# Shaping a minibinder for RPABC1

A proline sits in a loop of our target, just where a helix and a strand of the starting binder come together. The target is RPABC1 from Glomeromycetes, a subunit shared by RNA polymerases I, II and III, and the binder has 77 residues.

Here is the target: MSVLLTESSEQEAARLYRVYKTVKRMVADRGYVVAEHEIPADLDAFREKCTDSGVVNREKMMFQVQKRDDPTEQLLVTFPTEKPVGVKYLKTICTRMSETKVTRGIIVYQGNMTAAANKAIQSMNQGDRVPDKAYYEIDSFSEAELLVNITEHQLVPTHIVLTDEEKKTLLKK

And here is our starting binder: QNLVKPGDLYILWDYDTGKFYAILDGEVREVKESELEEVLANFLNSSKEKRLEIVYLIRKIIKYYPGQGNILFRIKR

Every structure and outcome we discuss is a computed prediction, untested by experiment. We compare each mutant with the parent, the best design so far, and carry replacements forward only when the mutant ranks better.

## 1. E53M and Y64L

We begin on the binder's second helix. Glu53 hydrogen-bonds to target His153 and rests on Leu155. Tyr64 lies against target Met26, Asp29 and Thr151, and hydrogen-bonds to Asp29.

The pair ranks worse. Met53 touches the same neighbours, Leu64 contacts Met26, Phe141 and Ile150, and both side-chain hydrogen bonds disappear. Losing those bonds or the aromatic ring may matter, but we cannot separate the replacements.

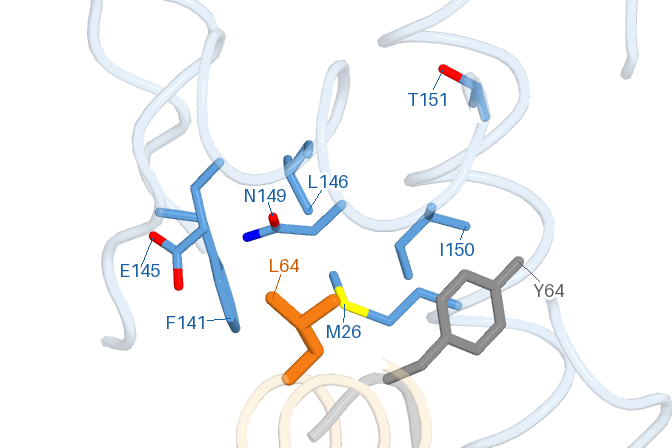
Y64L near target Met26, Phe141 and Ile150, with the old side chain gray, the new one orange and target residues blue. Only one of the repeated predictions is pictured each time, with dashes for its possible hydrogen bonds; the text follows the consensus of the predictions, so the two can differ.

## 2. R74V

Arg74, in the binder's fourth strand, makes a backbone-to-backbone hydrogen bond with target Thr158.

The ranking hardly moves. Valine keeps that bond and adds side-chain contact with Thr158. The useful interaction probably belongs to the main chain.

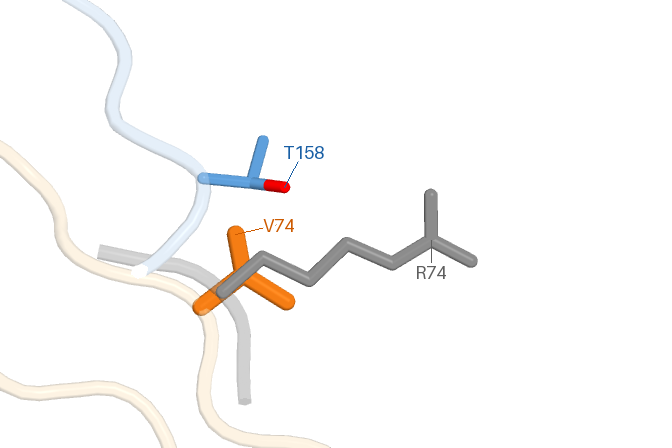
R74V beside target Thr158.

## 3. Y64W

Back to binder Tyr64, with its ring against target Met26 and Thr151, its hydroxyl bonded to Asp29 and its backbone to Arg30.

This mutant ranks far better and becomes the parent. Trp64 keeps hydrogen bonds to both partners and now also reaches Thr22, Asn149 and Ile150. The larger indole seems to fill this recess more completely while still offering a donor to Asp29.

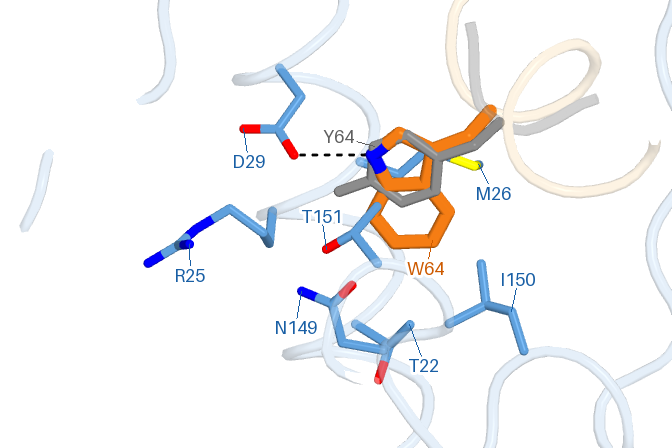
Y64W among target Thr22, Met26, Asp29, Asn149, Ile150 and Thr151.

## 4. K60N

One helical turn away, binder Lys60 forms a salt bridge with target Glu145 and leans on Ile150.

With asparagine, the design ranks far worse. Asn60 still touches Ile150, but the bridge is gone. A short polar residue plausibly supplies neither lysine's charge nor much nonpolar surface to compensate.

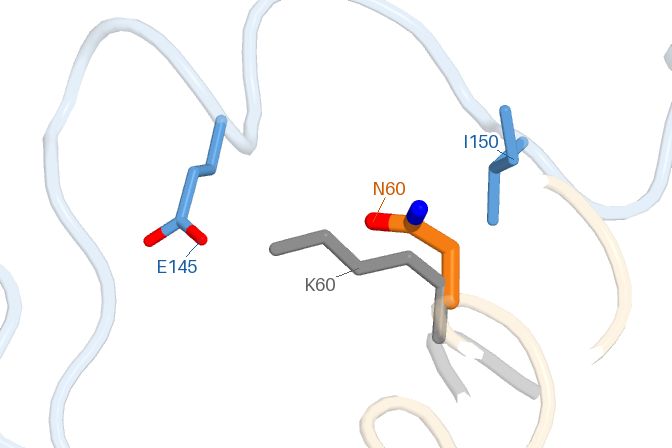
K60N with target Glu145 and Ile150.

## 5. L12R and Y65A

Leu12, in the binder's first strand, contacts target Leu171. Tyr65, ending the second helix, lies against target Asp29.

Together the replacements rank worse. Arg12 only grazes Leu162, Leu170 and Leu171, while Ala65 scarcely reaches Arg30. Binder Asp14 also loses its salt bridge to target Lys167. Thinner packing at either position could explain the decline.

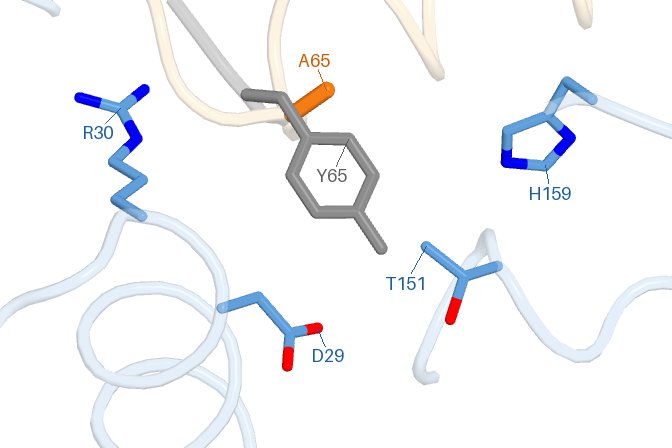
Y65A near target Asp29, Arg30, Thr151 and His159.

## 6. E53I and K60F

Here binder Glu53 gives up its place by target His153 and Leu155, and Lys60 its place by Glu145 and Ile150.

The mutant ranks level with the parent. Ile53 keeps only Leu155, and Phe60 lies on Ile150 and Thr151. Notice that the salt bridge is lost here too, so it cannot be indispensable. The ring's nonpolar surface may compensate as asparagine could not, although Ile53 might contribute.

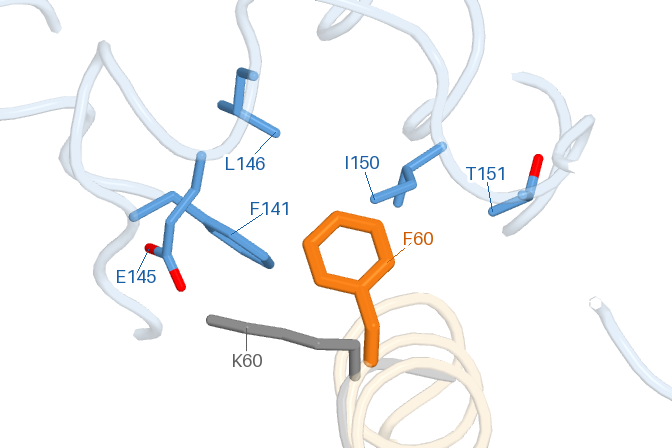
K60F near target Glu145, Ile150 and Thr151.

## 7. Q68E

Gln68, in a binder loop, rests on target Arg30 and hydrogen-bonds to its backbone.

Glutamate ranks better, giving us a new parent. Yet Glu68 has no persistent contact with the target, so the contacts do not explain the gain. Longer-range attraction to basic residues is one possibility.

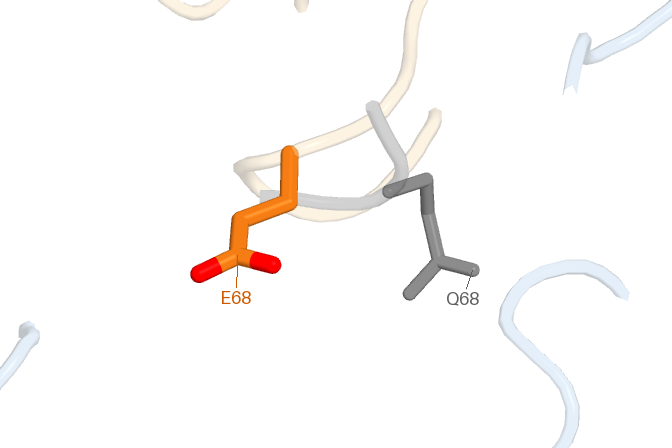
Q68E, with the old binder overlaid on the new pose and no target residue near enough to draw.

## 8. Q1A

At the binder's amino terminus, Gln1 just brushes target Glu166.

We see essentially no change in rank. Ala1 makes no lasting contact, suggesting that the original touch contributes little.

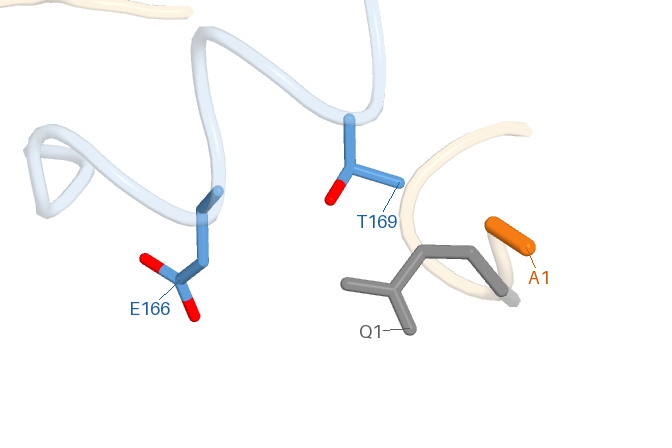
Q1A near target Glu166 and Thr169.

## 9. Y15K and P66S

Both positions lie in binder loops. Tyr15 has no regular target partner, while Pro66 sits against target Arg30.

This combination ranks better and takes over as parent. Lys15 forms a salt bridge with Asp164, and Ser66 hydrogen-bonds to Asp139. Binder Glu68 now engages target Tyr32 and Lys67, while binder Glu53 loses its bond to target His153. Pairing up the target's acidic groups is a likely benefit, though neither replacement can claim the credit alone.

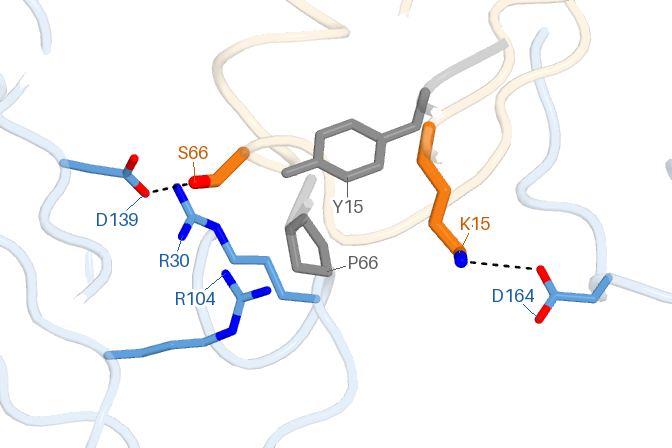
P66S and Y15K with target Arg30, Arg104, Asp139 and Asp164.

## 10. K50R

Lys50, on the binder's second helix, has no consistent target contact in this parent.

Arginine ranks about the same. It keeps the charge and only skims target Leu155, apparently too lightly to matter.

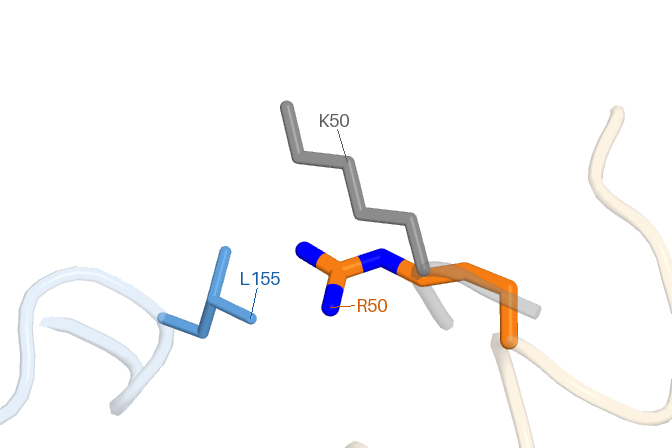
K50R beside target Leu155.

## 11. Q1K and I71W

Binder Gln1 is now clear of the target, while Ile71, in the fourth strand, touches target His159.

The result is effectively a tie in rank. Lys1 stays unengaged, and Trp71 spreads across His159, Ile160 and Val161. Meanwhile, binder Tyr65 loses target Val161 and Glu68 loses Tyr32, so gains and losses may cancel.

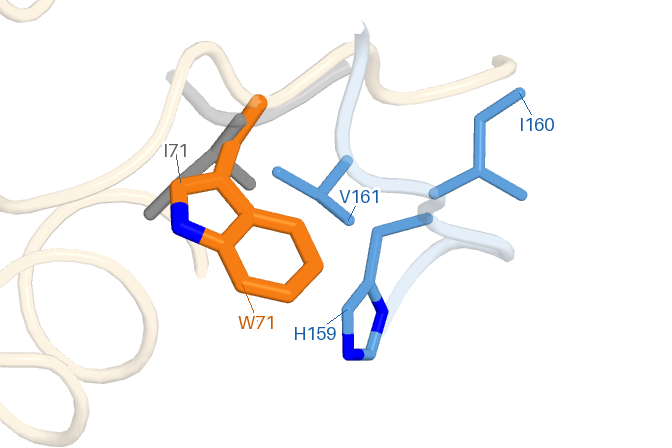
I71W along target His159, Ile160 and Val161.

## 12. E53M

Now we take this replacement alone, with binder Glu53 touching only target Leu155.

The rank holds steady, and methionine makes the same contact. This points toward Y64L as the trouble in the first mutant, but only tentatively, since Glu53 had a hydrogen bond to lose there.

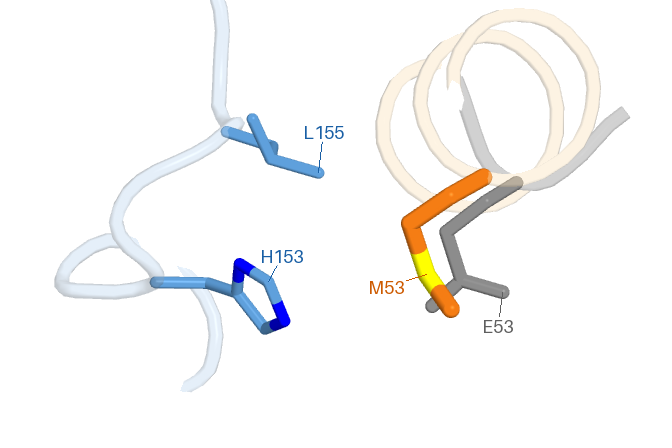
E53M near target His153 and Leu155.

## 13. I75F

Ile75, in the binder's fourth strand, lies against our opening proline, target Pro157.

Phenylalanine ranks no better and no worse. It meets the same proline and finds no further partner, so either nonpolar side chain seems adequate.

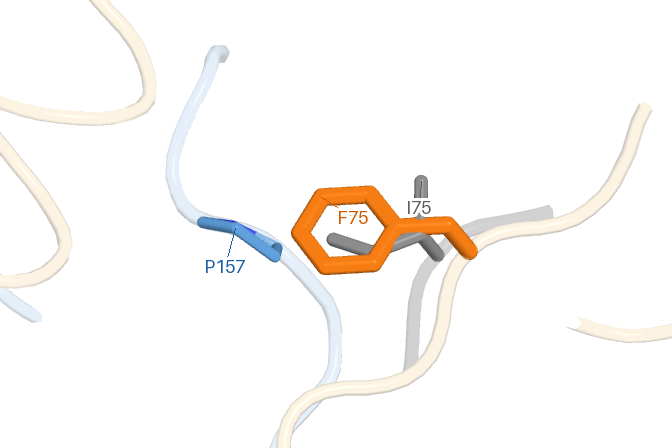
I75F against target Pro157.

## 14. V4T

Val4, in the binder's opening loop, contacts target Leu170.

Threonine leaves the ranking much as it was. Trading a methyl for a hydroxyl reduces the contact to a graze, but binder Leu3, Ile23 and Leu72 presumably cover that leucine well enough.

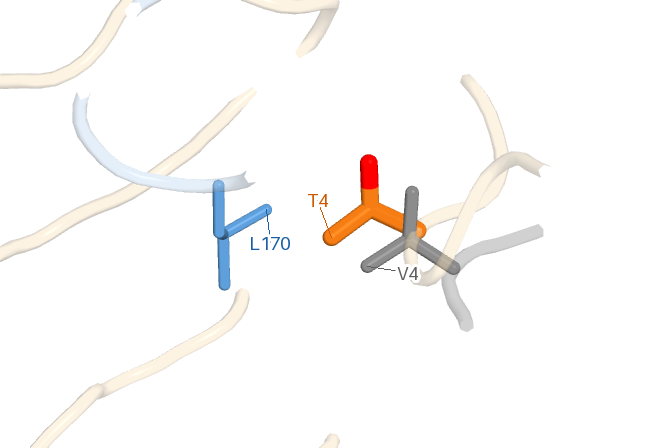
V4T beside target Leu170.

## 15. I54A

From the second helix, binder Ile54 also rests on target Pro157.

The smaller residue ranks roughly even with the parent. Ala54 loses steady touch with the target, but binder Ile58 picks up the proline, which may cushion the loss.

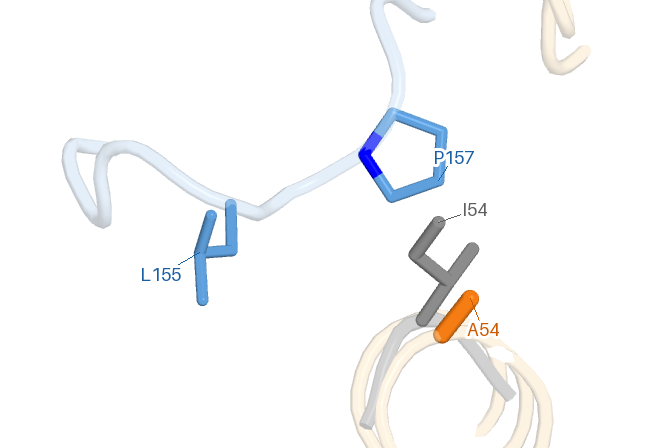
I54A near target Leu155 and Pro157.

## 16. L57F and K63R

On the same helix, binder Leu57 nestles among target Ile150, His153, Leu155 and Val156. Lys63 bridges to target Glu145, lies on Phe141 and hydrogen-bonds to the Ser140 backbone.

Again, the rank is little changed. Phe57 and Arg63 retain all those partners, though position 63 loses a backbone bond to target Arg30. Keeping one position nonpolar and the other positive appears sufficient.

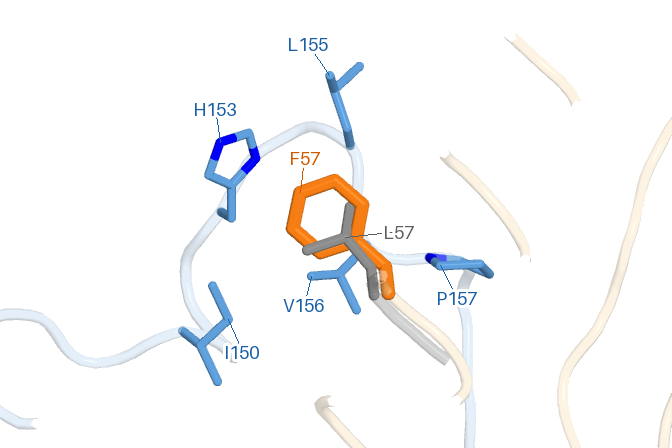
L57F among target Ile150, His153, Leu155, Val156 and Pro157.

## 17. R74Q

We return to binder Arg74 and its main-chain bond with target Thr158.

Glutamine ranks alongside the parent and preserves the bond, as valine did. Both results suggest that this side chain matters little.

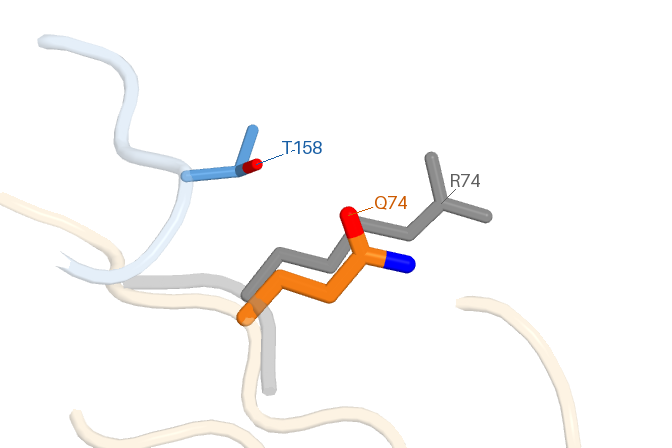
R74Q beside target Thr158.

## What this target wants

The best design is mutant 9, which carries Y15K, Y64W, P66S and Q68E. It ranks far better than the start, and its interface is predicted with confidence.

Its sequence is: QNLVKPGDLYILWDKDTGKFYAILDGEVREVKESELEEVLANFLNSSKEKRLEIVYLIRKIIKWYSGEGNILFRIKR

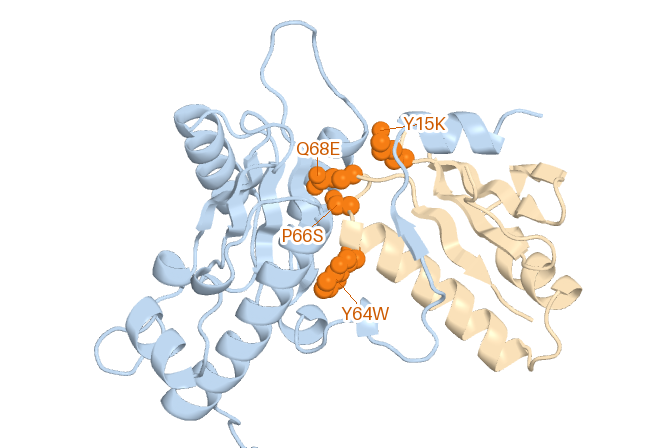
The final complex, target in pale blue and binder in pale orange, with side chains that differ from the start as orange spheres.

Above all, the predictions favor tryptophan at binder position 64, a large ring that covers target Met26 and its neighbours and donates a hydrogen bond to Asp29. Along that helix, they favor a long or bulky side chain at 60, with lysine reaching target Glu145. Nonpolar residues at 57 and 61 and a positive one at 63 complete the modelled face.

In the loops, the predictions favor Lys15 and Ser66 as a pair, facing target Asp164 and Asp139. They also favor Glu68, which in the final model bridges to target Arg30, Lys67 and Arg104. Binder residues 70, 72 and 74 pair their backbone with target Leu162, Ile160 and Thr158, while nonpolar side chains cover target Pro157, Leu170 and Leu171.

The predictions argue against a short polar residue at binder position 60. Less firmly, because these replacements came in pairs, they discourage leucine at 64, arginine at 12 and alanine at 65. Extra bulk at 71 or 75 brings no predicted gain, and positions 1, 4, 50, 53, 54 and 74 appear to tolerate change.